# Substitutions in a nanobody against a Pasteurellaceae nucleotidyltransferase domain

The target was a polymerase beta nucleotidyltransferase domain-containing protein from Pasteurellaceae, possibly a single domain of it.

Target sequence: MDNFGLSIRATETIQNILKKYPEVEQAIIYGSRAKGNYREGSDIDLTLKGNHLTRSILSKIWLDLDDSNSPYLFDLSIYHELSNQDLVEHINRVGKLFYQRIT

Starting nanobody (VHH): EVQLVESGGGLVQPGGSLTLSCAASGSISDIIFSAWYRQAPGKKRELVAGIDIDGDKTYADSVKGRFTISRDNAKNSVYLQMNSLRAEDTAVYYCAVMTLVQPVKMHWGQGTLVTVSS

Predicted structure:
Amino acid sequence: MDNFGLSIRATETIQNILKKYPEVEQAIIYGSRAKGNYREGSDIDLTLKGNHLTRSILSKIWLDLDDSNSPYLFDLSIYHELSNQDLVEHINRVGKLFYQRIT
Amino acid sequence: EVQLVESGGGLVQPGGSLTLSCAASGSISDIIFSAWYRQAPGKKRELVAGIDIDGDKTYADSVKGRFTISRDNAKNSVYLQMNSLRAEDTAVYYCAVMTLVQPVKMHWGQGTLVTVSS
């Protein structure tokens, strides 16, 4: 499994936060961590998928990540609200599944 | 770009009250969360109170029952009513807003000092 430059503990912390929100069906990691050319301090770029995902839920997720004492900066988005087609194509080309809700 | 103007900090005695204000201007249509953070010397910045676009409020445990966040959408302003102040509340208080222009971005004010001392 690709760890995207993250420890097992960091990965579990992020995924456990996402599990709290059933509206999150998938999280896709993209950017340098998905390409493998990241640096130690690189942001974690995540786009979230889910038919019931709201901006209120996104703000709650961000706050939980910020409160987790993570050393990482998170770039969060809602995939289906993205309007920048170059970004969408990048995500579709290089993005990798980071989290999948088990139902 | 979002600009945040904070006011209301100052020196107050223990048990006293202050109201902090934060007015947002600029590209504010994408604000999804507004908050107050604080940072005391030698400590990391912590969330004090927040309010999202649905009006859901969040408080740090240390301020519950003493602090109240509120929002005036017509003025694009967020307020923190601080009551029953304690020496431990001494910190620089920062207004922050979260925008979703994909991705999420936090914007920070310059901070306003609150000192609780007898």
């Amino acid at each position: 499994m690709d760890n995207f430059g993250l420890s097992i503990r960091a990965t579990e912390t992020i995924q456990n936060i996402l599990k709290k929100y059933p509206e999150v069906e998938q999280a896709i990691i993209y950017g340098s961590r998905a390409k493998g050319n990241y640096r130690e301090g690189s942001d974690i770029d995540l786009t979230l998928k889910g038919n019931h995902l709201t901006r209120s839920i996104l703000s709650k997720i961000w706050l939980d990540l910020d409160d987790s004492n993570s050393p990482y900066l998170f770039d969060l988005s809602i995939y289906h609200e993205l309007s920048n087609q170059d970004l969408v194509e990048h995500i579709n080309r290089v993005g990798k599944l980071f989290y999948q809700r088990i139902t | 770009e979002v600009q945040l103007v904070e006011s209301g900090g100052g020196l107050v005695q223990p048990g006293g009250s202050l109201t902090l204000s934060c007015a947002a201007s600029g590209s504010i249509s994408d604000i999804i969360f507004s908050a107050w953070y604080r940072q005391a010397p030698g400590k990391k910045r912590e969330l004090v109170a927040g309010i999202d676009i649905d009006g859901d409020k969040t408080y740090a445990d240390s301020v519950k029952g003493r602090f109240t966040i509120s929002r005036d959408n017509a003025k694009n302003s967020v307020y923190l009513q601080m009551n029953s102040l304690r020496a431990e509340d001494t910190a620089v208080y920062y207004c922050a807003v979260m925008t979703l222009v994909q991705p999420v971005k936090m914007h920070w004010g310059q901070g306003t000092l609150v000192t609780v001392s007898s």

The site centered on a target helix carrying hydrophobic Leu58, Trp62 and Leu63 among polar Arg55, Ser56, Ser59, Lys60, Asp64 and Asp66. It extended to the strand from Phe74 to Ser77 and the loop from Leu82 to Asn84. The nanobody's CDR1 and CDR2 faced the helix, while CDR3 reached helix, strand and loop.

All structures and binding effects described here were computed, not measured. Numbering is sequential along each chain rather than by an antibody scheme. Each variant was compared with the parent sequence, the best nanobody up to that point, and a substitution was carried forward only where stated.

## 1. Thr58Arg

In CDR2, Thr58 had no lasting contact with the target. Predicted binding improved with arginine, which joined the parent sequence. The longer side chain lay against target Leu63 and formed a salt bridge with target Asp64, probably outweighing the loss of a hydrogen bond from framework Lys44 to target Asn69.

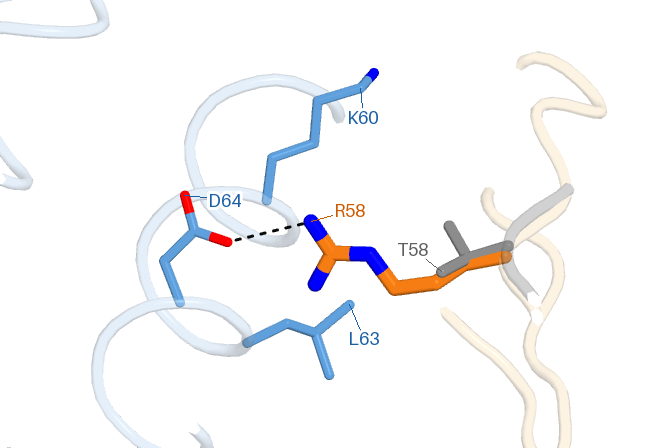
Thr58Arg, with the old side chain in gray, the new one in orange, and target Lys60, Leu63 and Asp64 in blue. Dashes in these pictures mark polar contacts in a single prediction; only those that persist from model to model count as bonds in the text.

## 2. Arg58His

Histidine replaced the arginine that had just engaged target Leu63 and Asp64. This variant was less likely to bind, by the model. His58 touched only target Lys60, and although binder Lys44 regained its hydrogen bond, a short and mostly neutral side chain seemed a poor substitute for the charge pair.

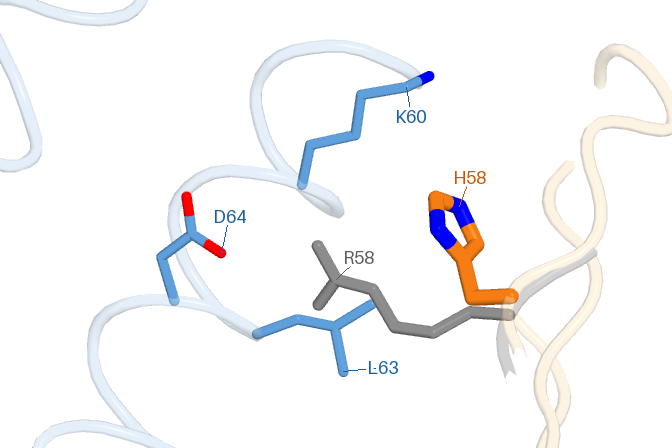
Arg58His beside target Lys60, Leu63 and Asp64.

## 3. Phe33Leu

Phe33 in CDR1 rested on Ser59 and Leu63 of the target helix. Leucine was predicted to be strongly advantageous and was carried forward. It kept both contacts, and the framework gained others: Tyr37 and Lys44 hydrogen-bonded to target Asp66 and Asn69, respectively, and Leu47 met target Leu63. Removing the bulky ring may have let the nanobody settle closer to the helix.

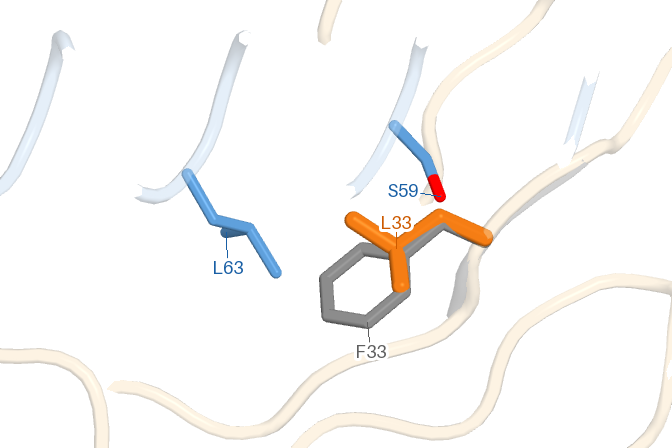
Phe33Leu with target Ser59 and Leu63.

## 4. Pro103Thr

In CDR3, Pro103 touched Asp75 on the target strand. Threonine was expected to help, and it entered the parent sequence. Thr103 lay against target Leu76 and Ser77, while binder Gln102 left target Leu82 and hydrogen-bonded to Ser83 and the backbone of Ser83 and Asn84. Binder Leu33 lost contact with target Ser59. Releasing proline's backbone constraint plausibly let CDR3 fit the target loop better.

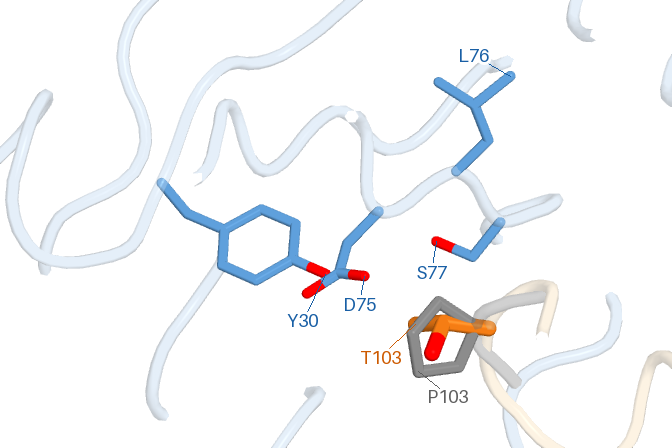
Pro103Thr near target Tyr30, Asp75, Leu76 and Ser77.

## 5. Leu100Gly

Leu100 of CDR3 was nestled against target Arg55 and Leu58. Glycine reduced predicted binding. It only grazed Arg55, and binder Gln102 and Thr103 lost their packing against target Asn84 and Ser77. The likely cost was lost hydrophobic burial, perhaps compounded by a looser loop.

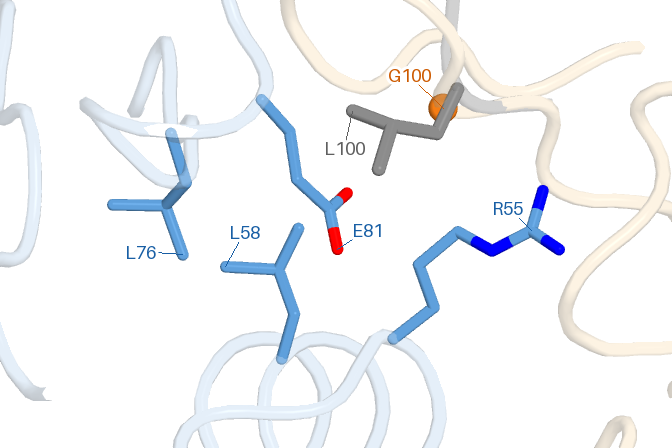
Leu100Gly among target Arg55, Leu58, Leu76 and Glu81.

## 6. Arg58Trp

Tryptophan took the place of binder Arg58, which spanned target Leu63 and Asp64. The substitution was predicted to be damaging. Trp58 preserved the Leu63 contact but could form no salt bridge. Together with the threonine and histidine results, this suggested that pairing with Asp64 was arginine's main contribution.

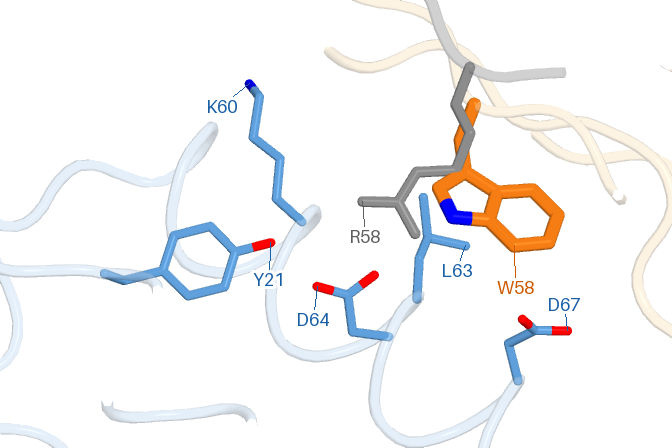
Arg58Trp with target Tyr21, Lys60, Leu63, Asp64 and Asp67.

## 7. Ile32Gln

Ile32 in CDR1 leaned on target Arg55. Glutamine was expected to hurt. Yet it kept that contact, its backbone hydrogen-bonded to target Ser59, and further hydrogen bonds appeared elsewhere. The contacts did not explain the result, though partly burying a polar amide may have carried a cost.

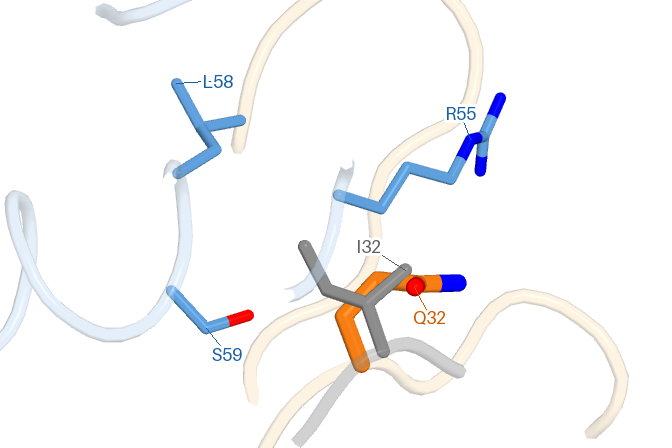
Ile32Gln beside target Arg55, Leu58 and Ser59.

## 8. Asp56Asn

Asp56 of CDR2 lay against target Lys60 and formed a salt bridge with it. With asparagine, predicted binding was essentially unchanged. Asn56 still touched Lys60 and gained a hydrogen bond to target Ser56. That bond may have offset the loss of its own salt bridge and the one from binder Asp52.

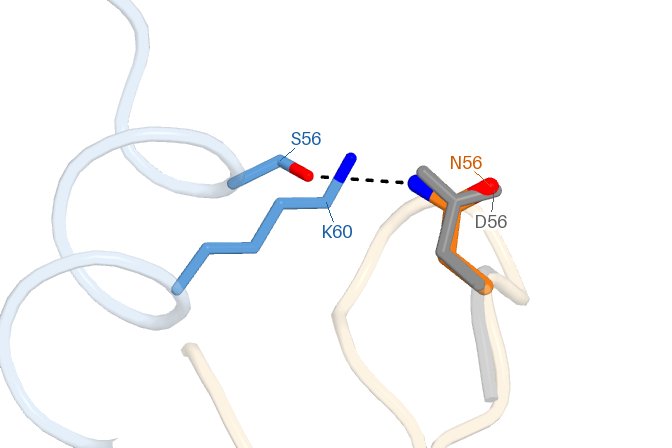
Asp56Asn with target Ser56 and Lys60.

## 9. Ile53Leu

In CDR2, Ile53 only brushed target Arg55 and Ser56. Leucine was predicted to be tolerated, without a clear gain. It made firmer contact with Arg55, but this position was probably too peripheral for that to matter.

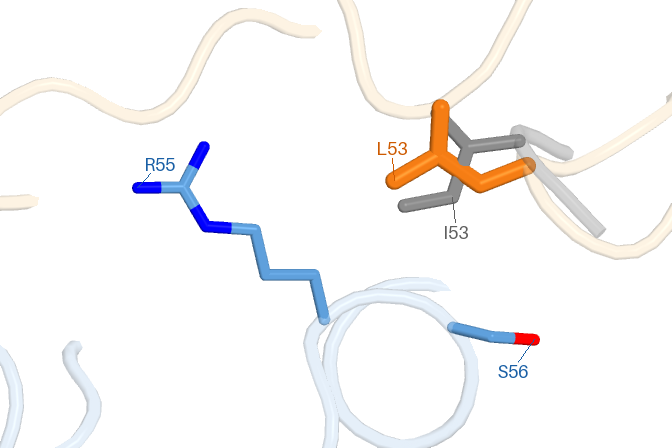
Ile53Leu near target Arg55 and Ser56.

## 10. Asp52Lys

Asp52 in CDR2 sat against target Ser56, hydrogen-bonded to it, and paired with target Lys60. Reversing the charge made the nanobody far less likely to bind, by the model. Lys52 lost these interactions and simply lay against Lys60, while binder Asp56 lost its packing there. Because the Asp52 salt bridge had vanished harmlessly in Asp56Asn, repulsion between the lysines and loss of the Ser56 contacts were the likelier causes.

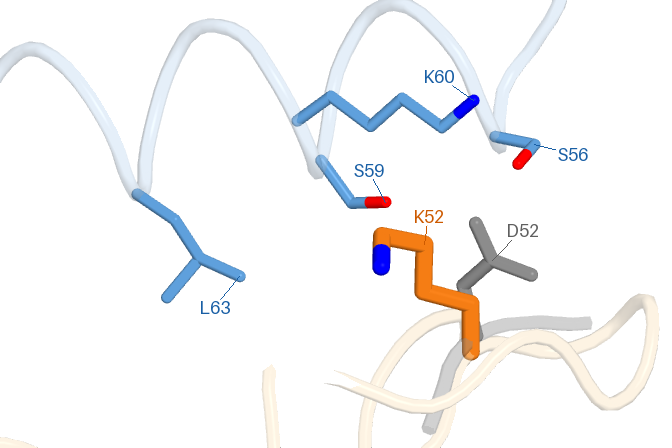
Asp52Lys among target Ser56, Ser59, Lys60 and Leu63.

## 11. Val104Met

Val104 of CDR3 contacted target Leu58 and Leu76 and shared a backbone-to-backbone hydrogen bond with Leu76. Predicted binding was reduced with methionine. Both Leu76 interactions survived, but the side chain left Leu58 for target Trp62 and Asp75. Compact, branched valine apparently fitted better between helix and strand.

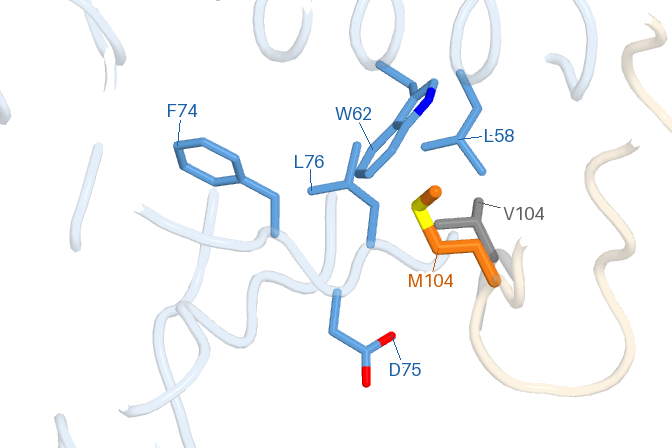
Val104Met with target Leu58, Trp62, Phe74, Asp75 and Leu76.

## 12. Gln102Glu

Gln102 in CDR3 hydrogen-bonded to the target loop at Ser83 and Asn84. The glutamate variant was about as likely to bind, by the model. It retained those bonds and also touched target Leu82. Either side chain can offer an oxygen as a hydrogen-bond acceptor, which may have mattered more than charge.

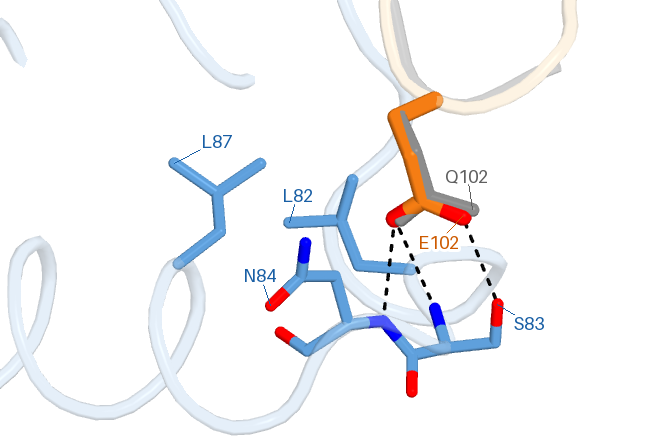
Gln102Glu beside target Leu82, Ser83, Asn84 and Leu87.

## 13. Asp54Glu

Asp54 of CDR2 rested against target Ser56. Lengthening it to glutamate was expected to make little difference. Glu54 kept the same contact and charge, so the added reach seemed to offer nothing useful.

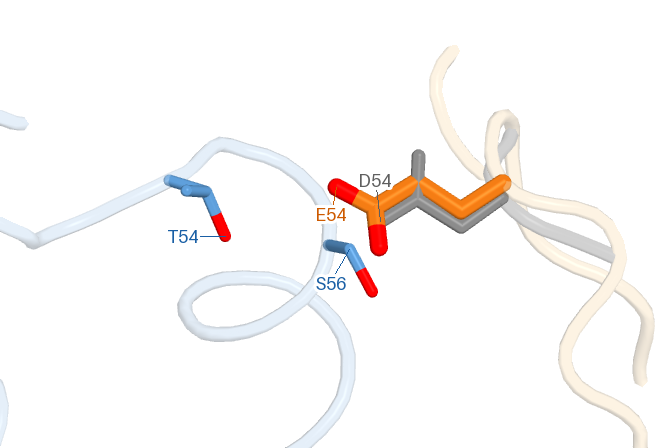
Asp54Glu near target Thr54 and Ser56.

## 14. Leu33Met

In the parent sequence, Leu33 of CDR1 touched target Leu63. Methionine left predicted binding about the same. It contacted target Ser59 as well as Leu63, as phenylalanine had. The preference here therefore seemed to reflect a non-aromatic hydrophobic shape more than which residues were touched.

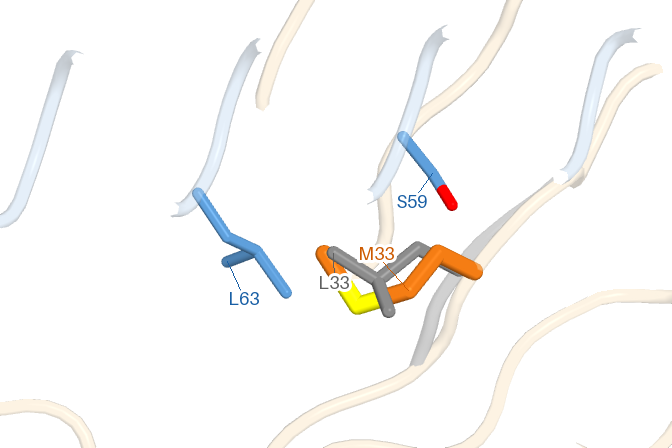
Leu33Met with target Ser59 and Leu63.

## 15. Ile53Asn

Polar asparagine replaced binder Ile53, which skimmed target Arg55 and Ser56. The change was predicted to be tolerated. Asn53 made no persistent target contact, supporting the inference that this position contributed little.

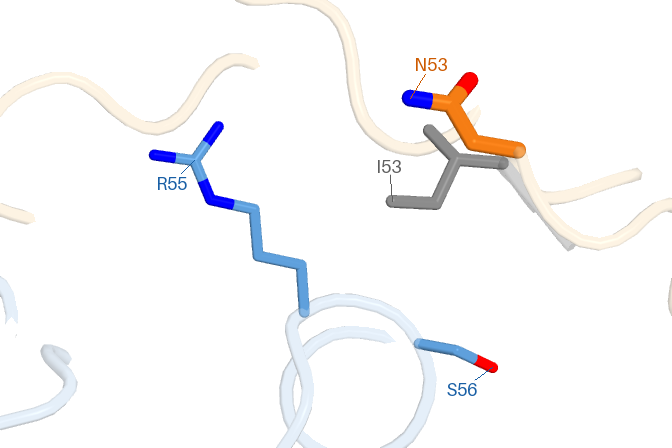
Ile53Asn beside target Arg55 and Ser56.

## 16. Asp54Pro

Binder Asp54, in contact with target Ser56, became proline. Predicted binding was roughly unchanged. Pro54 kept the contact, although binder Asp52 lost its salt bridge to target Lys60 and binder Asp56 lost its packing there. Position 54 apparently needed neither a charge nor a flexible backbone.

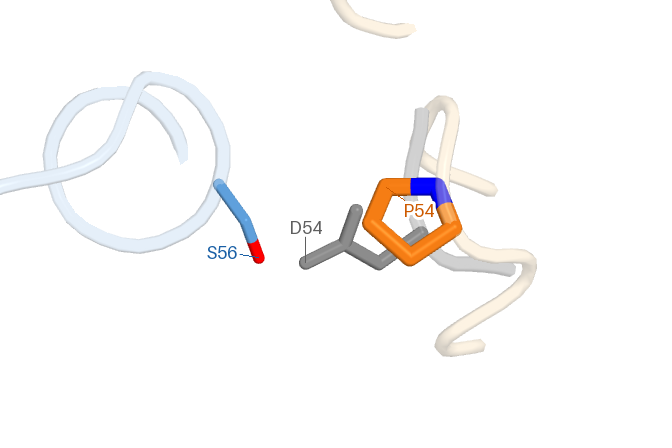
Asp54Pro with target Ser56.

## 17. Thr103Ser

Thr103 in CDR3 lay along target Leu76 and Ser77. Serine was expected neither to help nor to hurt. It shifted to target Asp75, touching and hydrogen-bonding to it. Threonine's advantage over proline thus probably came from backbone freedom or a hydroxyl group, rather than its particular contacts.

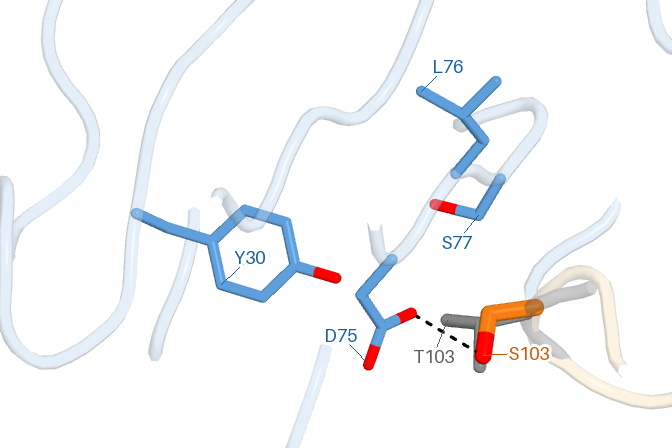
Thr103Ser near target Tyr30, Asp75, Leu76 and Ser77.

## 18. Met98Glu

Met98 of CDR3 covered Ser59 and Trp62 on the target helix. Glutamate was predicted to be damaging. It stayed against Trp62 and hydrogen-bonded to Ser59, but that bond probably could not repay the cost of stripping water from a carboxylate beside the aromatic ring.

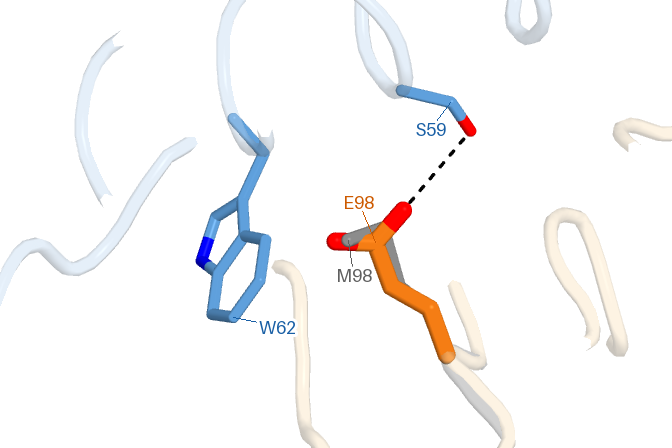
Met98Glu with target Ser59 and Trp62.

## The resulting design

The best design overall was Phe33Leu + Thr58Arg + Pro103Thr. Its predicted binding was greatly improved over the starting nanobody, and its interface was modelled with confidence.

Final sequence: EVQLVESGGGLVQPGGSLTLSCAASGSISDIILSAWYRQAPGKKRELVAGIDIDGDKRYADSVKGRFTISRDNAKNSVYLQMNSLRAEDTAVYYCAVMTLVQTVKMHWGQGTLVTVSS

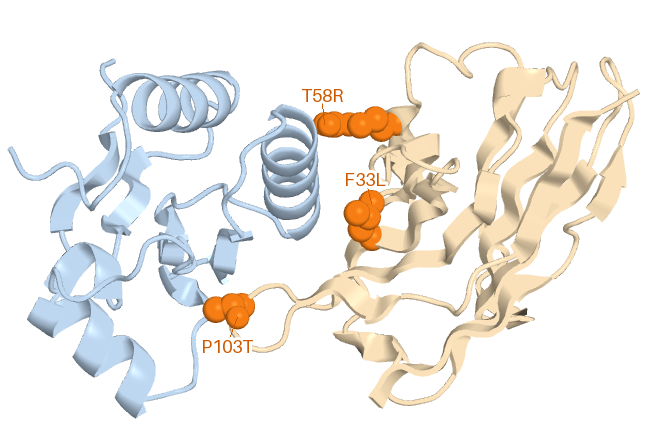
The final complex, with the target in pale blue, the nanobody in pale orange, and the side chains changed by Phe33Leu + Thr58Arg + Pro103Thr as orange spheres.

## What this target wants from a binder

The predictions favored well-fitted hydrophobic side chains along the target helix and strand: binder Ile32 against Arg55, leucine or methionine at 33 against Leu63, Met98 against Trp62, Leu100 against Leu58, and Val104 between Leu58 and Leu76. Binder Tyr37, Leu47 and Met106 also made contacts but were never varied.

Around that core, they favored complementary polar groups: binder Arg58 facing target Asp64, and binder Asp52 facing target Ser56 and Lys60. In CDR3, threonine or serine suited position 103, and glutamine or glutamate served equally at 102. Binder positions 53, 54 and 56 accepted the substitutions tried.

Above all, the predictions disfavored lysine at binder position 52 and phenylalanine at 33. They also argued against giving up arginine at 58, polar replacements at 32 or 98, glycine at 100, proline at 103 and the longer methionine at 104. Extra hydrogen bonds alone were no guarantee of better predicted binding.